Designing a minibinder for lumazine synthase

The target is 6,7-dimethyl-8-ribityllumazine synthase from Alphaproteobacteria.

Target sequence: MVHIGQPTHSPSALQFISPPHVLILEARFYDEINDHLVGGAVDALENAHATWEKLTVPGSLEIPVALQYAAQRKNGRKFDAFVVLGCVIRGETTHYEIVSNESARGVMKVSLKHDLAVGNGIVTVENYEQAMERADKTRQNKGGGAAIAALSMLHLKQVCGLTEE

Starting binder, a 72-residue minibinder: GVSVEKIEKKYEKDLKYFTKKAFRDFKLDAENMKRRGISKGKSDEQIEKEVEGVLQVYIKFNKERWLKKNGQ

A model of the two together, with the target as the first chain:
């Protein structure tokens, strides 16, 4: 039976040789919304016994470039997976569509170019109430969902033989 | 300072299950944790506790995978 509203994959299945090392990359414009998204992501990663680091950029348009930098990290443990977080609330112009579309397109392009396991938790909504509904850990928990997606993609990458063991 | 080697010696028998990759990954995680802990003003004792906790997770992952591969 499929669970309503949430992925059925569990990152807590110990299918990894090492705890995954995950980057939480957040575009922080709405502090309260971001706090919920990050909290949900951290909860999910810690429940899966992942280690993590967090980087903050000013806005969603900066996410793709920051992701590309992080994918090529030279110092410390390389990231096994990435959780991108942010919130874009529709304005009264077409700027909302440009920001949301180019951010998503950029994340996809970088992810494919560098073979990244990415969970995308950038919420794009019409108003603040919708943003909180998606971010709230007790409601849609999109931050947690993005972390689970990132780990699920990492597991798939491992199953396909594309990770170092 | 925090001695990762001292922590490793405490769990020496369990390190037998580690792959070369697992050793490398843990060493890098531990150094990251030391650097971040110092930057955040954590005490040596707090950092050691956290590094030890992560090592115990590494041991669990590697022991379970080894048993599955060699005993299942």
């Amino acid at each position: 039976m499929v669970h309503i509203g949430q992925p059925t994959h569990s990152p807590s299945a110990l299918q990894f040789i090492s705890p995954p090392h995950v980057l939480i990359l957040e575009a922080r414009f709405y502090d309260e919304i971001n706090d919920h998204l990050v909290g949900g992501a951290v909860d999910a990663l810690e429940n899966a016994h992942a280690t993590w680091e967090k980087l903050t950029v000013p806005g969603s348009l900066e996410i793709p470039v920051a992701l590309q930098y992080a994918a090529q990290r030279k110092n410390g443990r390389k990231f096994d997976a990435f959780v991108v977080l942010g919130c874009v609330i529709r304005g009264e112009t077409t700027h909302y569509e440009i920001v949301s579309n180019e951010s998503a397109r950029g994340v996809m392009k970088v992810s494919l170019k560098h073979d990244l396991a990415v969970g995308n938790g950038i919420v794009t909504v019409e108003n603040y109430e919708q943003a909180m509904e998606r971010a709230d850990k007790t409601r849609q928990n999109k931050g947690g969902g993005a972390a689970i997606a990132a780990l699920s993609m990492l597991h798939l990458k491992q199953v396909c033989g594309l990770t170092e063991e | 300072g925090v001695s990762v080697e001292k922590i490793e010696k405490k769990y020496e028998k369990d390190l037998k299950y580690f792959t070369k990759k697992a050793f490398r990954d843990f060493k890098l995680d531990a150094e990251n944790m030391k650097r971040r802990g110092i930057s955040k003003g954590k005490s040596d004792e707090q950092i050691e506790k956290e590094v030890e906790g992560v090592l115990q997770v590494y041991i669990k992952f590697n022991k379970e995978r080894w048993l599955k591969k060699n005993g299942q």

Every structure and outcome here is a computed prediction, and nothing rests on measured binding.

How is binding affected by changing D to M at position 29? In the binder's second helix, D29 lies against target T51 and forms a salt bridge with target R77.

Prediction: Very negatively. No reliable bound arrangement emerges, so the starting design remains the running best. Methionine is uncharged, and losing the pairing with R77 is a likely cause.

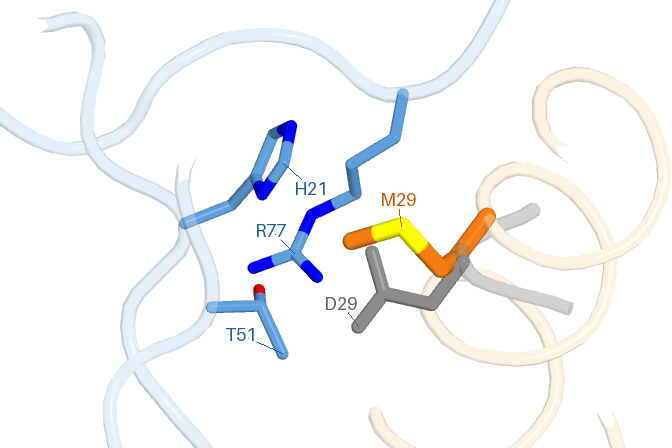
D to M at binder position 29 near target H21, T51 and R77, with the old side chain gray, the new one orange and target residues blue. In every panel, a dashed line is a polar contact in that particular model; the text counts only contacts that most of the models share.

Does D to W at position 25, with R to M at position 65, help or harm binding? Binder D25 hydrogen-bonds to target S18 and pairs with target R77, while R65, in the third helix, touches target I17.

Prediction: It harms binding greatly, leaving the binder's placement uncertain. Tryptophan cannot replace aspartate's charge, though either substitution could be responsible.

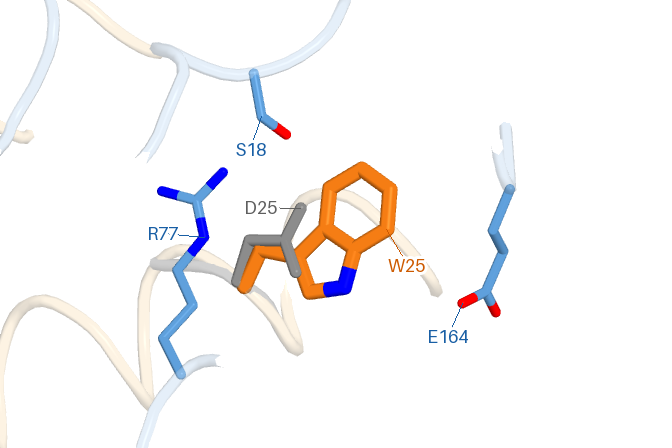
D to W at position 25, overlaid on the earlier pose, with target S18, R77 and E164.

Would V to H at position 57, with F to V at position 61, mature affinity? Both sit in the third helix, V57 against target P19 and H49, and F61 along target F16 through P19.

Prediction: No, affinity erodes sharply, and no dependable complex forms. A more polar residue at 57 and a much smaller one at 61 may together weaken the nonpolar packing around P19.

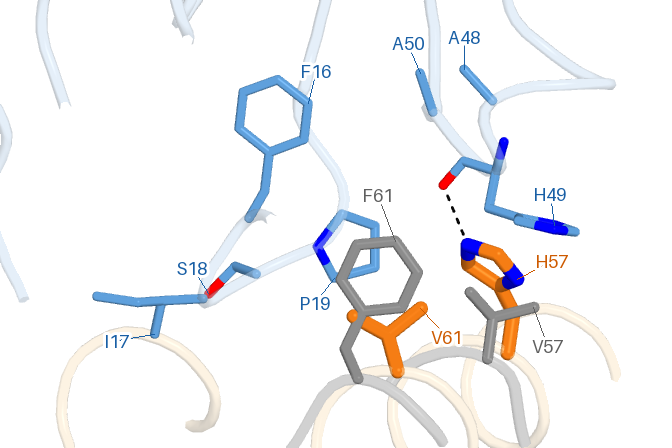
V to H at position 57 and F to V at position 61, with target F16 through P19 and A48 through A50.

What happens to binding with F to L at position 61 and R to K at position 65? Binder F61 covers the target's F16 to P19 loop, and R65 rests on its I17.

Prediction: It improves greatly, and this variant becomes the running best, carrying both substitutions forward. L61 keeps the same loop contacts, while K65 keeps I17 and adds a salt bridge to target E165. Binder T19 and K21 now reach I17, although K21 and R24 lose their contacts with the target's acidic tail. The slimmer side chains may let the loop settle closer, but neither can be credited alone.

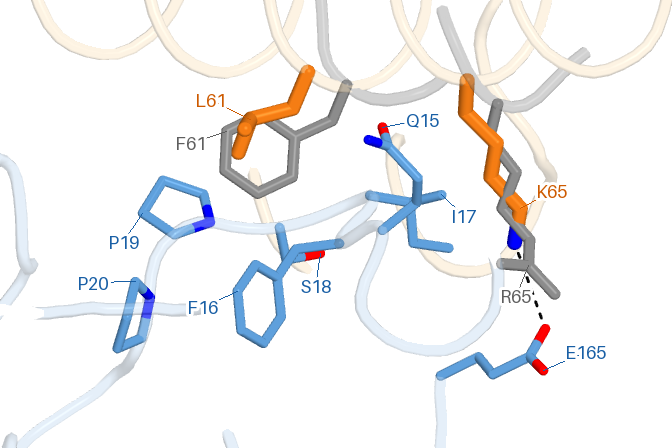
F to L at position 61 and R to K at position 65, with target Q15 through P20 and E165.

Is binding helped or harmed by R to E at position 24 and Y to M at position 58? Binder R24 now has no lasting target contact, whereas Y58 lies on target S18 and P19 and hydrogen-bonds to R77.

Prediction: Badly harmed, with no trustworthy placement. Losing tyrosine's ring and hydroxyl is a plausible reason, but the charge reversal at 24 could also contribute.

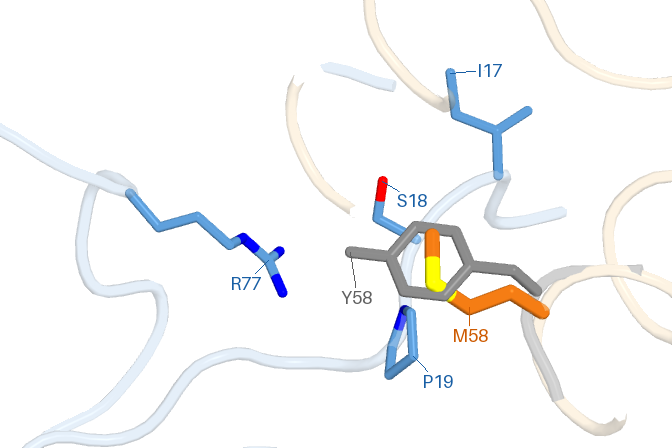
Y to M at position 58, overlaid on the earlier pose, with target I17, S18, P19 and R77.

Would A to M at position 22, with D to E at position 29, count as affinity-maturing? In the second helix, A22 touches target I17, and D29 contacts target T51 and R77.

Prediction: No, affinity falls steeply and the bound arrangement becomes uncertain. Glutamate keeps the charge, so its extra length, the added bulk at 22, or both may be the trouble.

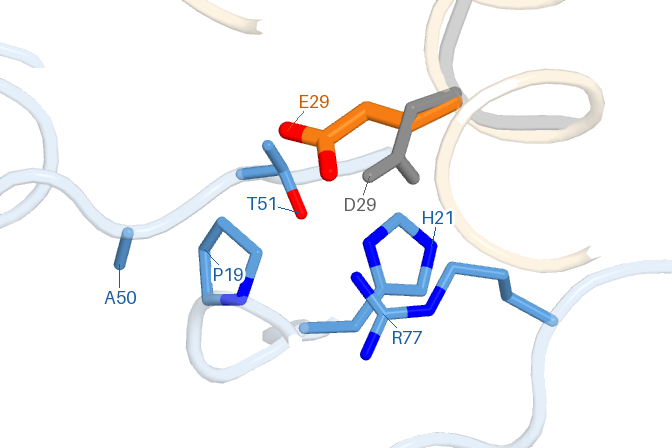
D to E at position 29, overlaid on the earlier pose, with target P19, H21, A50, T51 and R77.

How does binding respond to L to R at position 28 and R to H at position 36? Binder L28 rests on target G76 and R77. Farther along the same helix, R36 lies against target W52 and hydrogen-bonds to its backbone.

Prediction: Very poorly, and no convincing complex appears. Arginine at 28 may repel R77, and histidine may be too short to reach W52.

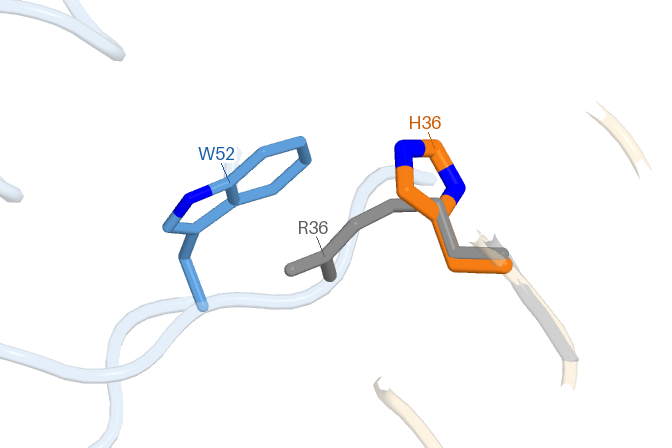
R to H at position 36, overlaid on the earlier pose, with target W52.

Does A to M at position 22 help or harm when paired with V to I at position 54? Binder A22 meets target I17, and V54, in the third helix, meets target T51.

Prediction: It harms binding. I54 adds a contact with P19, but M22 finds no stable partner. Binder T19 and K21 leave I17, and D25 loses its hydrogen bond to S18. The larger residues may nudge the second helix away from this loop.

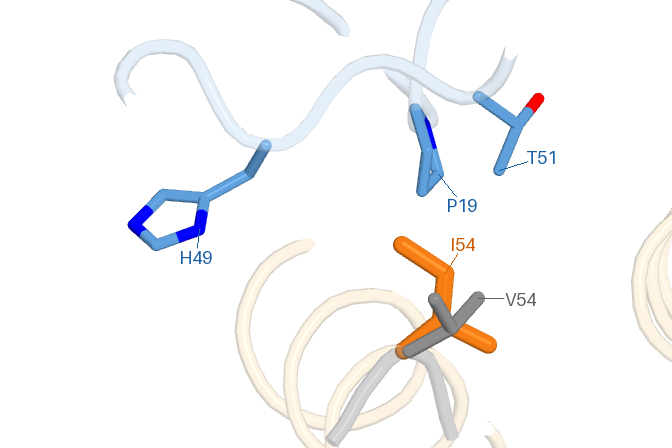
V to I at position 54, with target P19, H49 and T51.

Is N to V at position 32 an affinity-maturing substitution? Binder N32 touches and hydrogen-bonds to E53, on a target strand.

Prediction: No, it erodes affinity severely. V32 still touches E53 but makes no hydrogen bond, which suggests that this strand needs a well-placed polar partner.

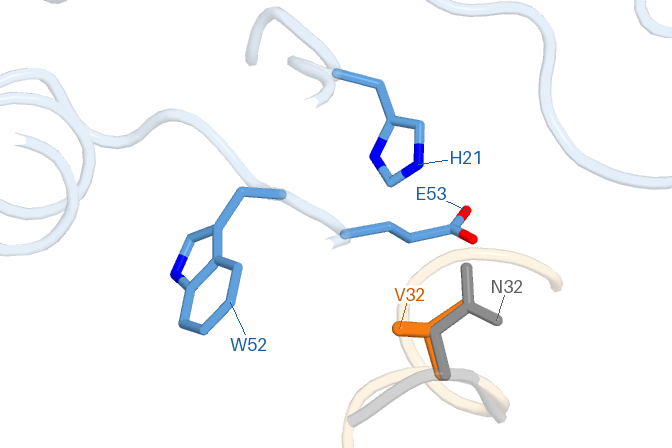
N to V at position 32, with target H21, W52 and E53.

How is binding affected by D to W at position 25 together with L to Q at position 61? Binder D25 links target S18 and R77, and L61 covers target F16 through P19.

Prediction: Very negatively, with no reliable placement. This variant removes a salt bridge and puts a polar amide against a largely nonpolar loop, and either could explain the loss.

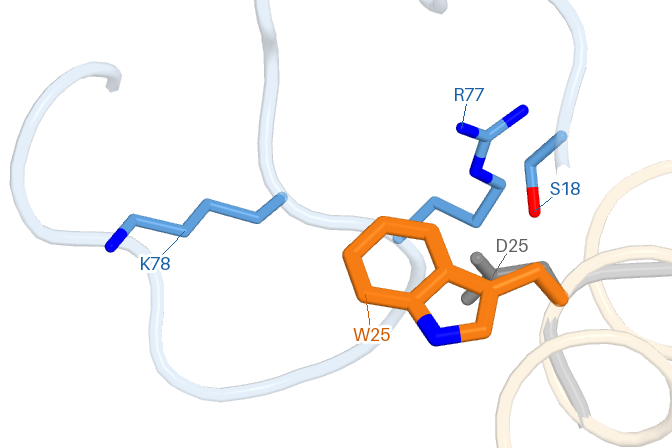
D to W at position 25, overlaid on the earlier pose, with target S18, R77 and K78.

Does D to K at position 25, with K to Q at position 40, help or harm? Binder D25 engages target S18 and R77, while K40, also in the second helix, only grazes target W52.

Prediction: It harms binding greatly, and the complex is no longer dependable. Turning attraction to R77 into repulsion seems the likelier cause.

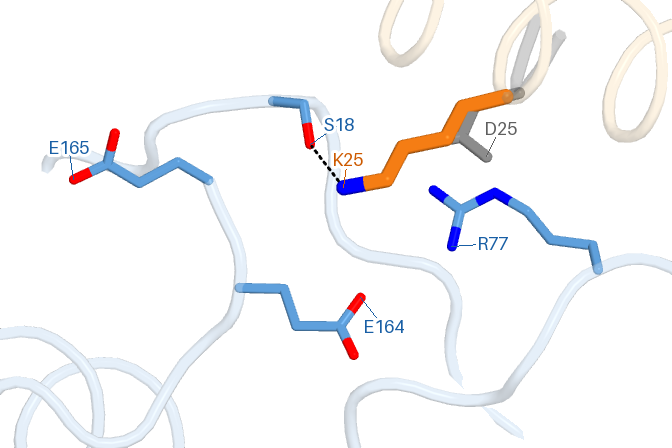
D to K at position 25, with target S18, R77, E164 and E165.

Would L to K at position 28 mature affinity? Binder L28 sits against target G76 and R77.

Prediction: No, affinity drops sharply, without a credible bound arrangement. As with arginine here, a positive charge beside R77 probably suits the site much less than leucine's neutral surface.

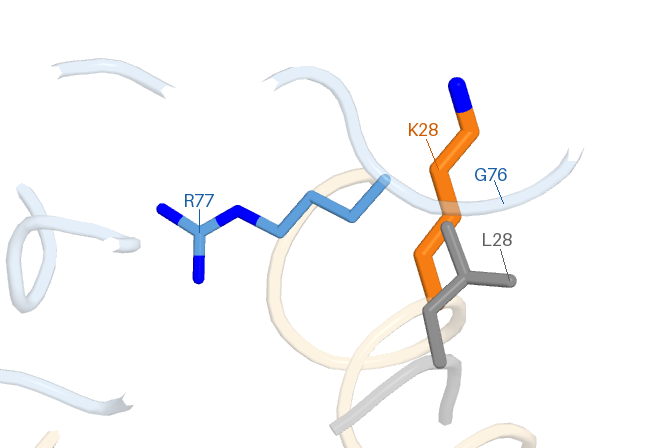
L to K at position 28, with target G76 and R77.

What does K to Q at position 40 do to binding on its own? Binder K40 makes only glancing contact with target W52.

Prediction: It improves binding, and Q40 joins L61 and K65 in the running best. Q40 has no persistent target contact, so the contacts do not explain the gain. The result does point to lysine at 25 as the liability in the earlier pairing.

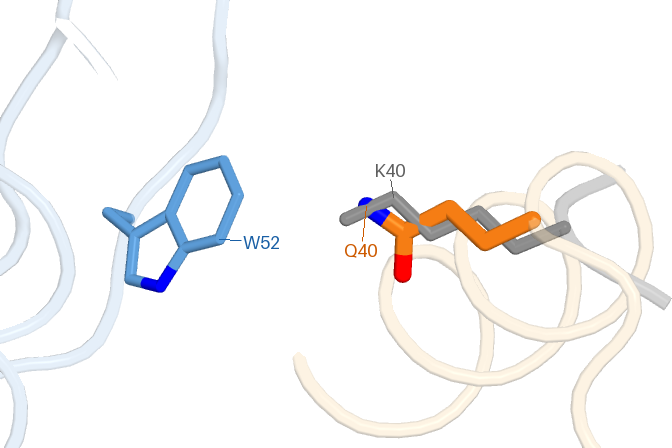
K to Q at position 40, with target W52.

Is binding helped or harmed by A to K at position 22 and N to Y at position 32? Binder A22 touches target I17, while N32 lies against target E53 and now hydrogen-bonds to the W52 backbone.

Prediction: Greatly harmed. The binder shifts, and K22 hydrogen-bonds to S18 and touches E165. Y32 keeps E53 but loses the backbone bond, while D25 leaves S18 and L61 leaves P19. The new contacts apparently cannot make up for those displaced.

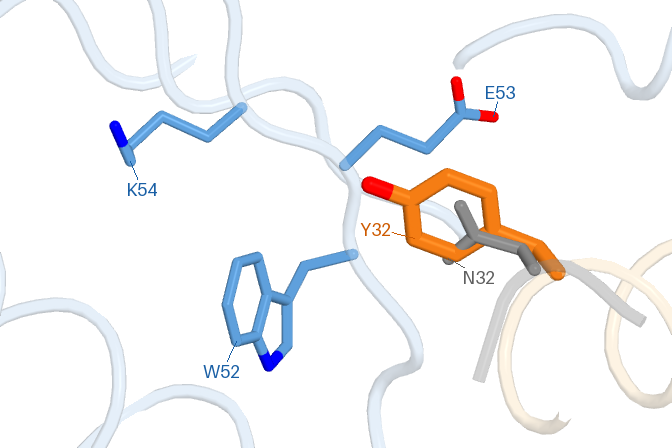
N to Y at position 32, with target W52, E53 and K54.

Would L to F at position 15, with K to R at position 65, be affinity-maturing? Binder L15, in the first helix, has no regular target contact, and K65 rests on target I17.

Prediction: No, affinity stays about flat, and the running best is unchanged. F15 gains no contact, while R65 keeps I17 and pairs with E165. Either basic residue seems acceptable at 65, hinting, without proving, that leucine at 61 drove the earlier gain.

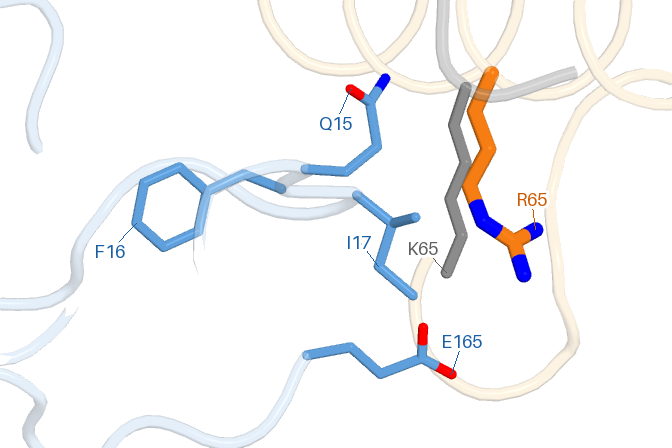
K to R at position 65, with target Q15, F16, I17 and E165.

How is binding affected by D to R at position 25? Binder D25 hydrogen-bonds to target S18 and forms a salt bridge with R77.

Prediction: Very negatively. R25 still bonds to S18 but brings a positive charge close to R77. The binder shifts, and its N32 and N62 lose their hydrogen bonds to the target backbone. Together with the tryptophan and lysine variants, this suggests that the position needs its negative charge.

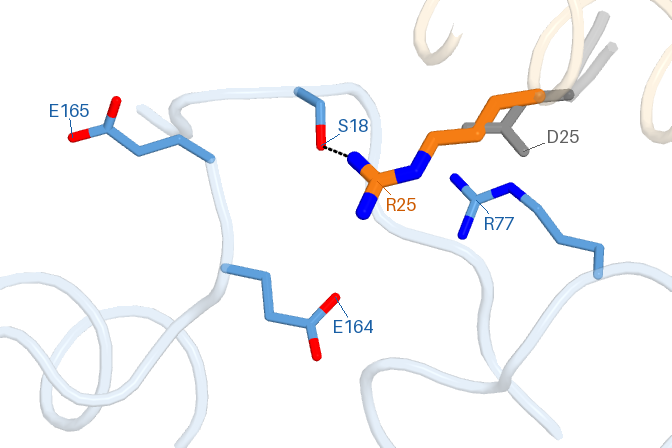
D to R at position 25, with target S18, R77, E164 and E165.

The overall best design carries K to Q at position 40, F to L at position 61 and R to K at position 65. It has a confidently modelled interface and is predicted to bind far better than the start.

Final sequence: GVSVEKIEKKYEKDLKYFTKKAFRDFKLDAENMKRRGISQGKSDEQIEKEVEGVLQVYIKLNKEKWLKKNGQ

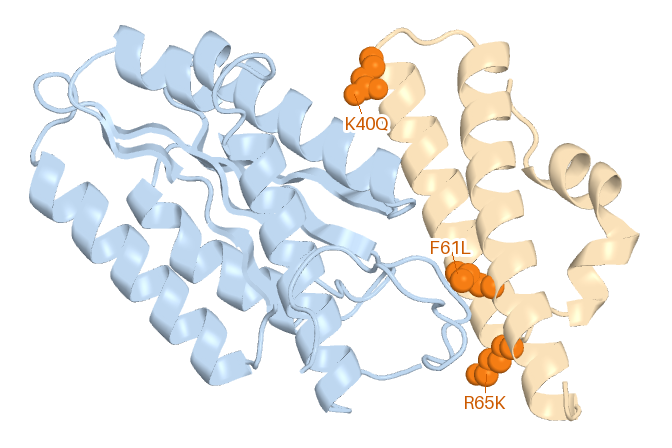
The whole final complex, with the target pale blue, the binder pale orange and side chains that differ from the start as orange spheres.

Around target R77, the predictions favor aspartates at binder positions 25 and 29, a neutral leucine at 28 and the hydrogen-bonding Y58. Along the target's I17 to P19 loop, they favor compact nonpolar residues at 22, 57 and 61, with N62 bonding to the backbone and lysine or arginine at 65. The T51 to E53 strand is served by V54 and the polar N32 and R36, and glutamine is preferred over lysine at nearby position 40. Several of these preferences rest only on paired substitutions. The predictions argue most clearly against positive charge at 25 or 28, loss of the acid at 29 and loss of the hydrogen bond at 32, and more tentatively against bulk at 22.